# Single and paired changes in a nanobody against a Saprospiraceae T9SS protein

The target, a T9SS type A sorting domain-containing protein from a Saprospiraceae bacterium (possibly one domain of it): MRIKFVFLFLISCSFGVLKSQTILNYFNAQVLNGQVILNWEIQTGNTCDGIEIQHSTDSISYYKIGEIKGVCGSKTENISYEFKHLFPQKNRKNYYRLQLGGFAFSELETVEVLDFKNGYLLRPNPAQDKLQLKFDRDLGSFQIRIIDLQGHAVVNTQGMGSGIYLDASDWSPGVYVFMIQTEDILPIKGRLIKL

The starting nanobody: QVQLVESGGGSVQAGGSLRLSCAASGYTSSTYNMAWFRQAPGKGDERVAVIYSSSGYTNYADSVKGRFTISQDNAKNTVYLQMNSLKPEDTALYYCASFSYGPYLGPDINWGQGTQVTVSS

A model of the two together, with the target as the first chain:
């Protein structure tokens, strides 16, 4: 008898709550000027009791970073929403979800907010066997040259897009300098350390 | 109109500690979140720490994680920055910001004028 009450209570809770995604036309995240812009739209014919915006840096523990109070959605039209997360965590993934009042959580939206000091991000630095050099925008075609302090080139090639992966497994340990050259902008320069 | 007044800045030797305060006034009824920023000589602004008042959620810049702690006293509308194990590179003008999220894009942001922190080696 006591076990049946616990079973019924658990089953009832499981079946009574739909995910927020069931009434969303979309939910997405994008990075703009070091901030995260969240956009979503509640499909016509649906209403909810407020919206909670949650954030995580580990995809496990989520915390409220904002809310939209009052009745959400509309019985007669789609309603679009936007939320700006001004101070996301830099140089790691940021995970977002919504909770529409009366619904369970939405699916996750994930973005990485990079801190591009001097126009690039190099990781890892110091490097061991592999490293990635990323840029704050799509550079199109670019030339990359990497030299040791004696002037010996270990890389002299072309790349495309917003970054390049490099295999440094056969480079001697030490300090290297790199230069990224594109057609019509000042070169991007920096240093890296091979272990 | 929200006004923010920082205090607790000063000079300290490396390895020392300081506690900054940011007292806020003029809130109407909205929940406000608080952040600390710093501007070192010849450098841009850096977000040091943020606290979301309703959840108590906090985030820190990597450069201060494990050394600095943001906290709040909602009864006094005051946020604190406890700064331990200070380094010369922590020398900066420290200032706070308050912000809230409305039903629309972009929060209302208010800035303090700042308090100087100087860490000598």

The site comprised target strands bearing W40, H55, Y63, K64, I65, I68 and E82 through H85, together with loop residues including the hydrophobic L86 and F87 and the polar Q89 and R92. Numbering is sequential along each chain and follows no antibody scheme. All structures and binding outcomes were computed, not measured. Each round altered the best design so far, called the parent sequence.

## 1. Y57W

Binder Y57, in CDR2, had no assignable contacts, because the starting nanobody could not be placed reliably on the target. According to the prediction, Y57W made the binder worse at holding the target. Placement remained uncertain, leaving no structural explanation.

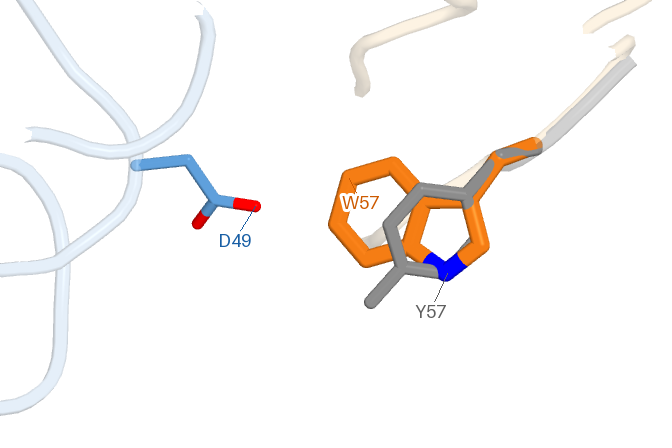
Y57W near target D49, with the old binder laid onto the new pose (old side chain gray, new orange, target residues blue). Dashes in these pictures mark polar contacts in a single prediction; the text counts only contacts that most of the models share.

## 2. L105M

Binder L105, in CDR3, likewise had no known partners. L105M strengthened predicted binding and entered the parent sequence. The binder now adopted a defined pose, but M105 made no lasting target contact that would explain the gain.

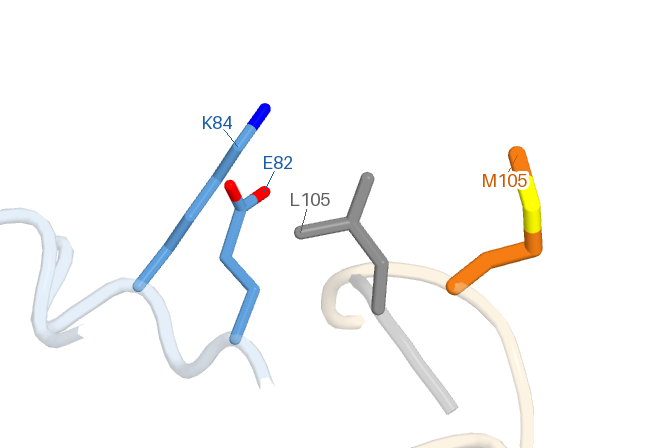
L105M with target E82 and K84.

## 3. Y101R+I109L

In CDR3, binder Y101 rested against target F83 and hydrogen-bonded to the K84 backbone, while binder I109 met target L86. Bearing both changes, the binder was predicted to bind far less strongly. It lost its defined pose, perhaps because charged arginine was a poor substitute for an aromatic ring beside F83, although neither change was tested alone.

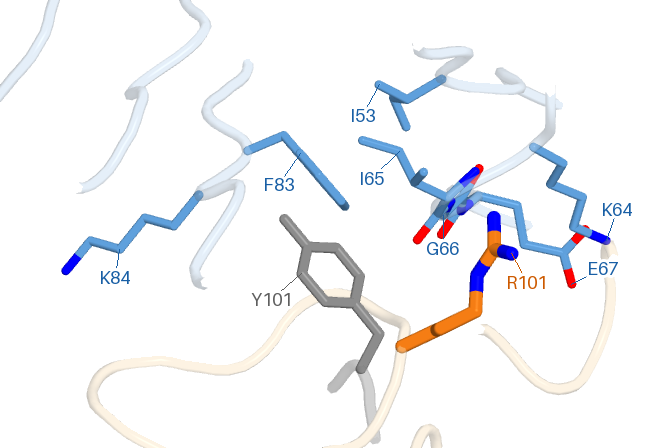
Y101R laid onto the parent's pose, near target I65, F83 and K84.

## 4. Y104G

Binder Y104, in CDR3, had no consistent target partner. With Y104G included, the binder was expected to outbind the parent sequence, and the change was carried forward. Glycine made no stable contact either; removing the ring or freeing the backbone may have helped the loop settle.

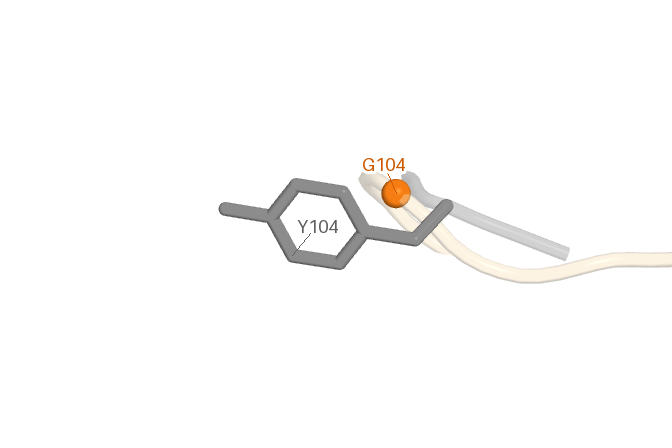
Y104G, with no target residue close enough to draw.

## 5. S29F+G104R

Neither binder S29, in CDR1, nor G104 engaged the target persistently. The double variant lost predicted affinity. Neither new side chain found a steady partner, and the hydrogen bond to target Q89 passed from binder R47 to binder D62. Restoring bulk at 104 may have been unfavorable, but its effect could not be separated from that of S29F.

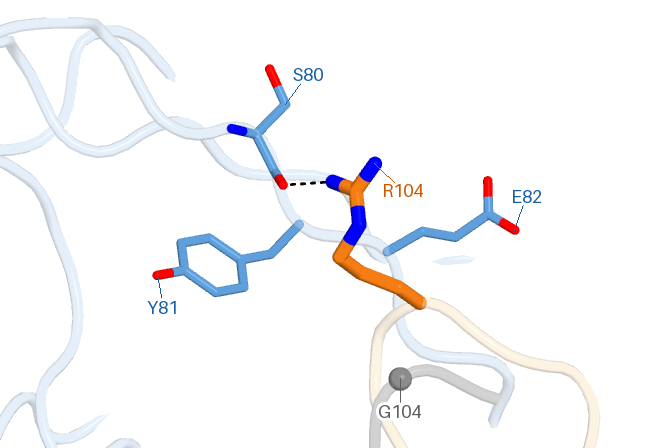
G104R near target S80, Y81 and E82, with the old binder laid onto the new pose.

## 6. M105L

This change returned binder M105, which lacked a regular target contact, to leucine. Modelled binding moved neither clearly up nor down, and the parent sequence kept methionine. L105 only grazed target E82, consistent with two similar hydrophobic side chains contributing little directly in this setting.

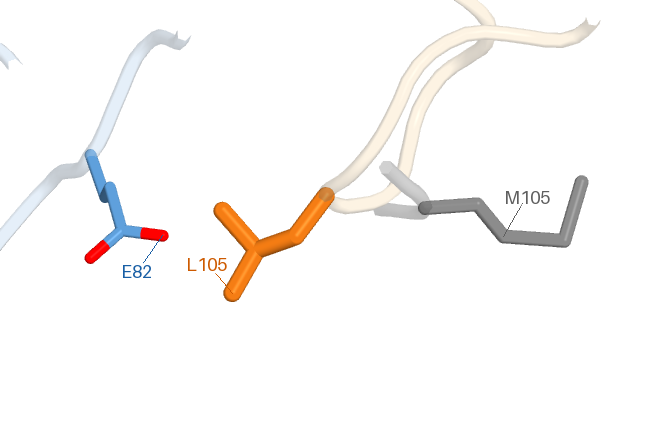
M105L beside target E82.

## 7. Y101L

Binder Y101 lay against target F83 and K84 and hydrogen-bonded to the latter's backbone. Y101L left the binder far worse at holding the target in the prediction. No reliable pose remained. Leucine lacks both the ring and the hydroxyl, suggesting that hydrophobicity alone was insufficient here.

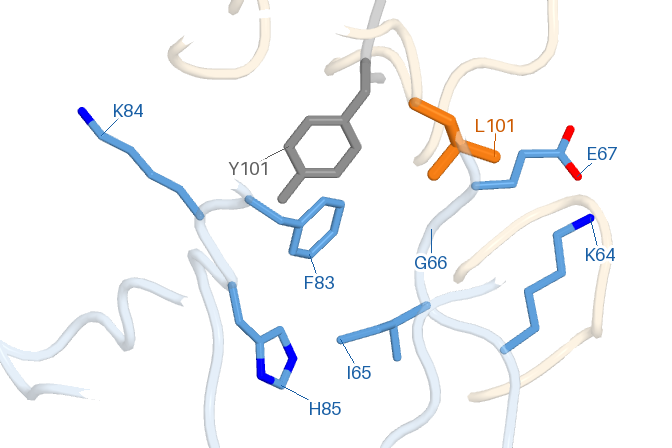
Y101L with target residues including F83, K84 and H85.

## 8. Y57W

In the current parent sequence, binder Y57 hydrogen-bonded to target H55 and nestled against H55, Y63 and I65. Y57W greatly weakened computed binding. The variant could not be placed with confidence, possibly because the larger indole fitted poorly or could not reproduce the hydrogen bond.

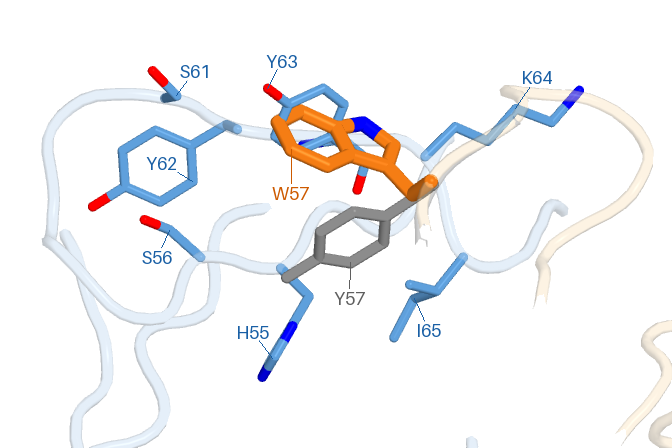
Y57W laid onto the parent's pose, near target H55, Y63 and I65.

## 9. S54V

Binder S54, in CDR2, only brushed target K64. Carrying S54V, the binder was predicted to bind much less strongly. Valine kept that marginal contact, while binder R47 lost its hydrogen bond to target Q89. The local contacts did not explain so large a loss; a branched, nonpolar residue may have disturbed the loop.

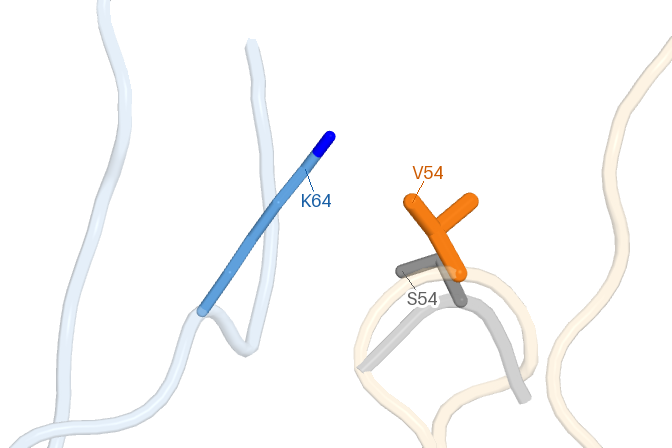
S54V beside target K64.

## 10. Y57K

Lysine replaced binder Y57, the ring seated against target H55, Y63 and I65. With this change, the binder was expected to fall far short of the parent sequence. Its pose became uncertain. Lysine can donate hydrogen bonds, but its flexible, charged chain probably could not replace the flat packing surface.

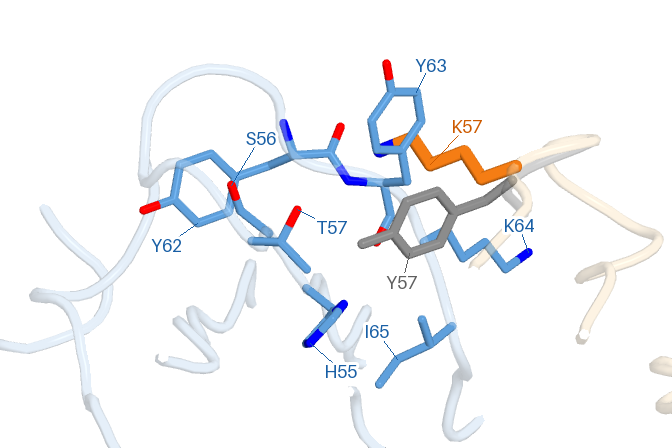
Y57K laid onto the parent's pose, near target H55, Y63 and I65.

## 11. S54D+Y57Q

Binder S54 lightly touched target K64, while binder Y57 occupied the patch around target H55. The double variant lost a great deal of predicted affinity and had no dependable pose. Other substitutions at each position had been costly alone, so either change, or both, could have been responsible.

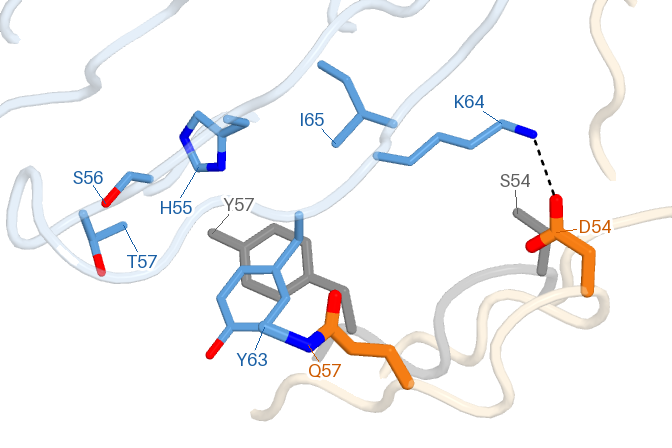
S54D+Y57Q with target residues including H55, Y63, K64 and I65.

## 12. Y101W

Tryptophan replaced binder Y101, the partner of target F83 and K84. Modelled binding moved sharply downward. W101 still met F83 but lost both the packing and the backbone hydrogen bond with K84. Elsewhere, binder V50 gained contact with target F87, and binder R47 lost its bond to target Q89. Alongside the leucine result, this suggested a need for tyrosine's particular shape and hydroxyl.

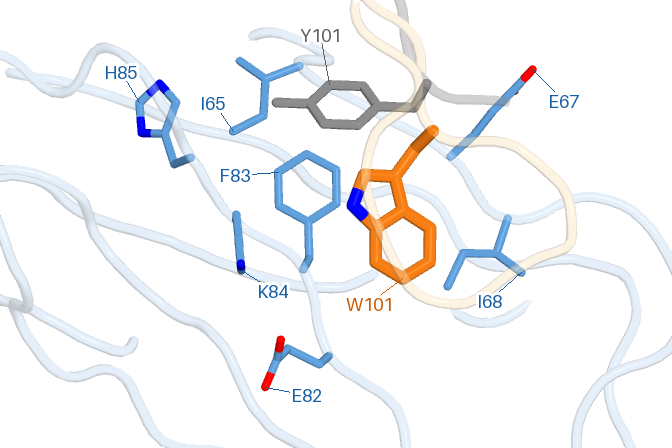
Y101W with target residues including E82, F83 and K84.

## 13. S55N+M105L

Binder S55, in CDR2, hydrogen-bonded to the target K64 backbone, whereas binder M105 had no settled partner. According to the prediction, the pair made the binder worse at holding the target. N55 retained the bond and L105 made no lasting contact, so the contacts left the loss unexplained. Because M105L alone had been about neutral, S55N was the likelier cause.

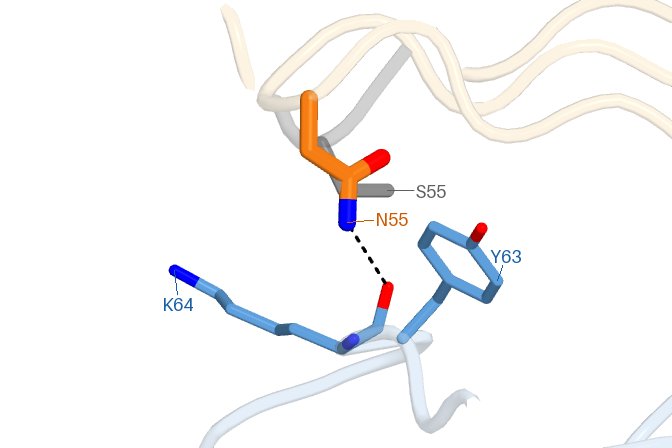
S55N near target Y63 and K64, with the old binder laid onto the new pose.

## 14. A35L

Binder A35, in CDR1, sat against target F87. A35L weakened predicted binding. Leucine touched the same ring without gaining another partner, so its extra bulk may have crowded a space that alanine already filled adequately.

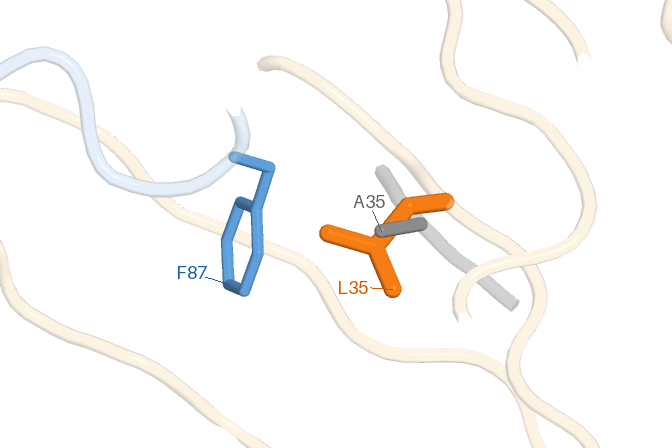
A35L beside target F87.

## 15. M105L+G106E

Neither binder M105 nor its CDR3 neighbor G106 held a steady target contact. Bearing both changes, the binder was predicted to bind far more strongly, and both were kept. L105 now packed against target W40, I68 and F83, a hydrophobic patch well suited to leucine. Binder Y101 also reached target L86, and binder W111 reached target F87.

Since M105L alone had changed little, the gain appeared to depend on G106E, although glutamate made no persistent contact itself. Replacing flexible glycine may have favored a loop shape that presented leucine to the target. G106E was not tested with methionine at 105.

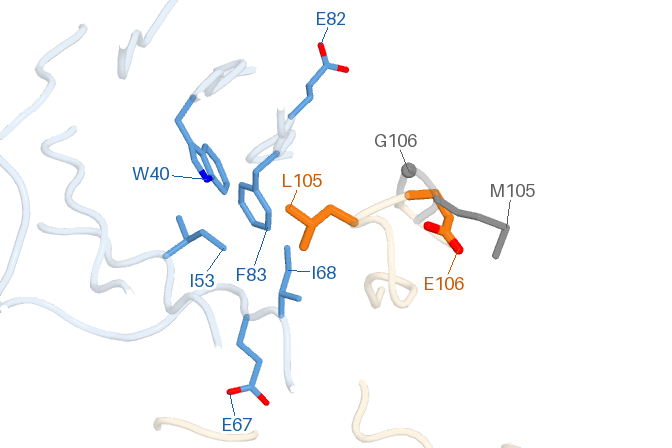
M105L+G106E near target W40, I68 and F83, with the old binder laid onto the new pose.

## The resulting design and what the predictions favored

The best design came from round 15: QVQLVESGGGSVQAGGSLRLSCAASGYTSSTYNMAWFRQAPGKGDERVAVIYSSSGYTNYADSVKGRFTISQDNAKNTVYLQMNSLKPEDTALYYCASFSYGPGLEPDINWGQGTQVTVSS

Its predicted binding was far better than that of the start, with a confidently modelled interface. Position 105 had returned to leucine, so the net difference was Y104G+G106E.

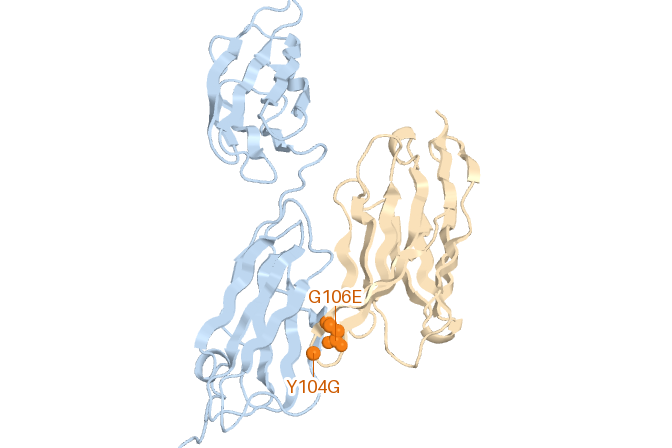
The final complex, with the target pale blue, the binder pale orange and side chains differing from the start as orange spheres.

The predictions favored two binder tyrosines that combined packing with hydrogen bonding: Y57 at target H55, Y63 and I65, and Y101 at target F83, K84 and L86. In CDR3, they favored glycine at 104, hydrophobic leucine at 105 and glutamate at 106.

Nonpolar surfaces covered the target loop, with binder F99, P107 and I109 on target L86, and binder A35, F37, R47, F99 and W111 around target F87. Binder R47 also hydrogen-bonded to the F87 backbone and, like the binder Y60 backbone, to target Q89. Binder D62 formed a salt bridge with target R92, and binder Y52 packed against target I65 while hydrogen-bonding to H85. Most of these supporting positions were never varied.

The predictions argued against replacing Y57 or Y101, even with aromatic tryptophan, and favored keeping A35, S54 and probably S55 small.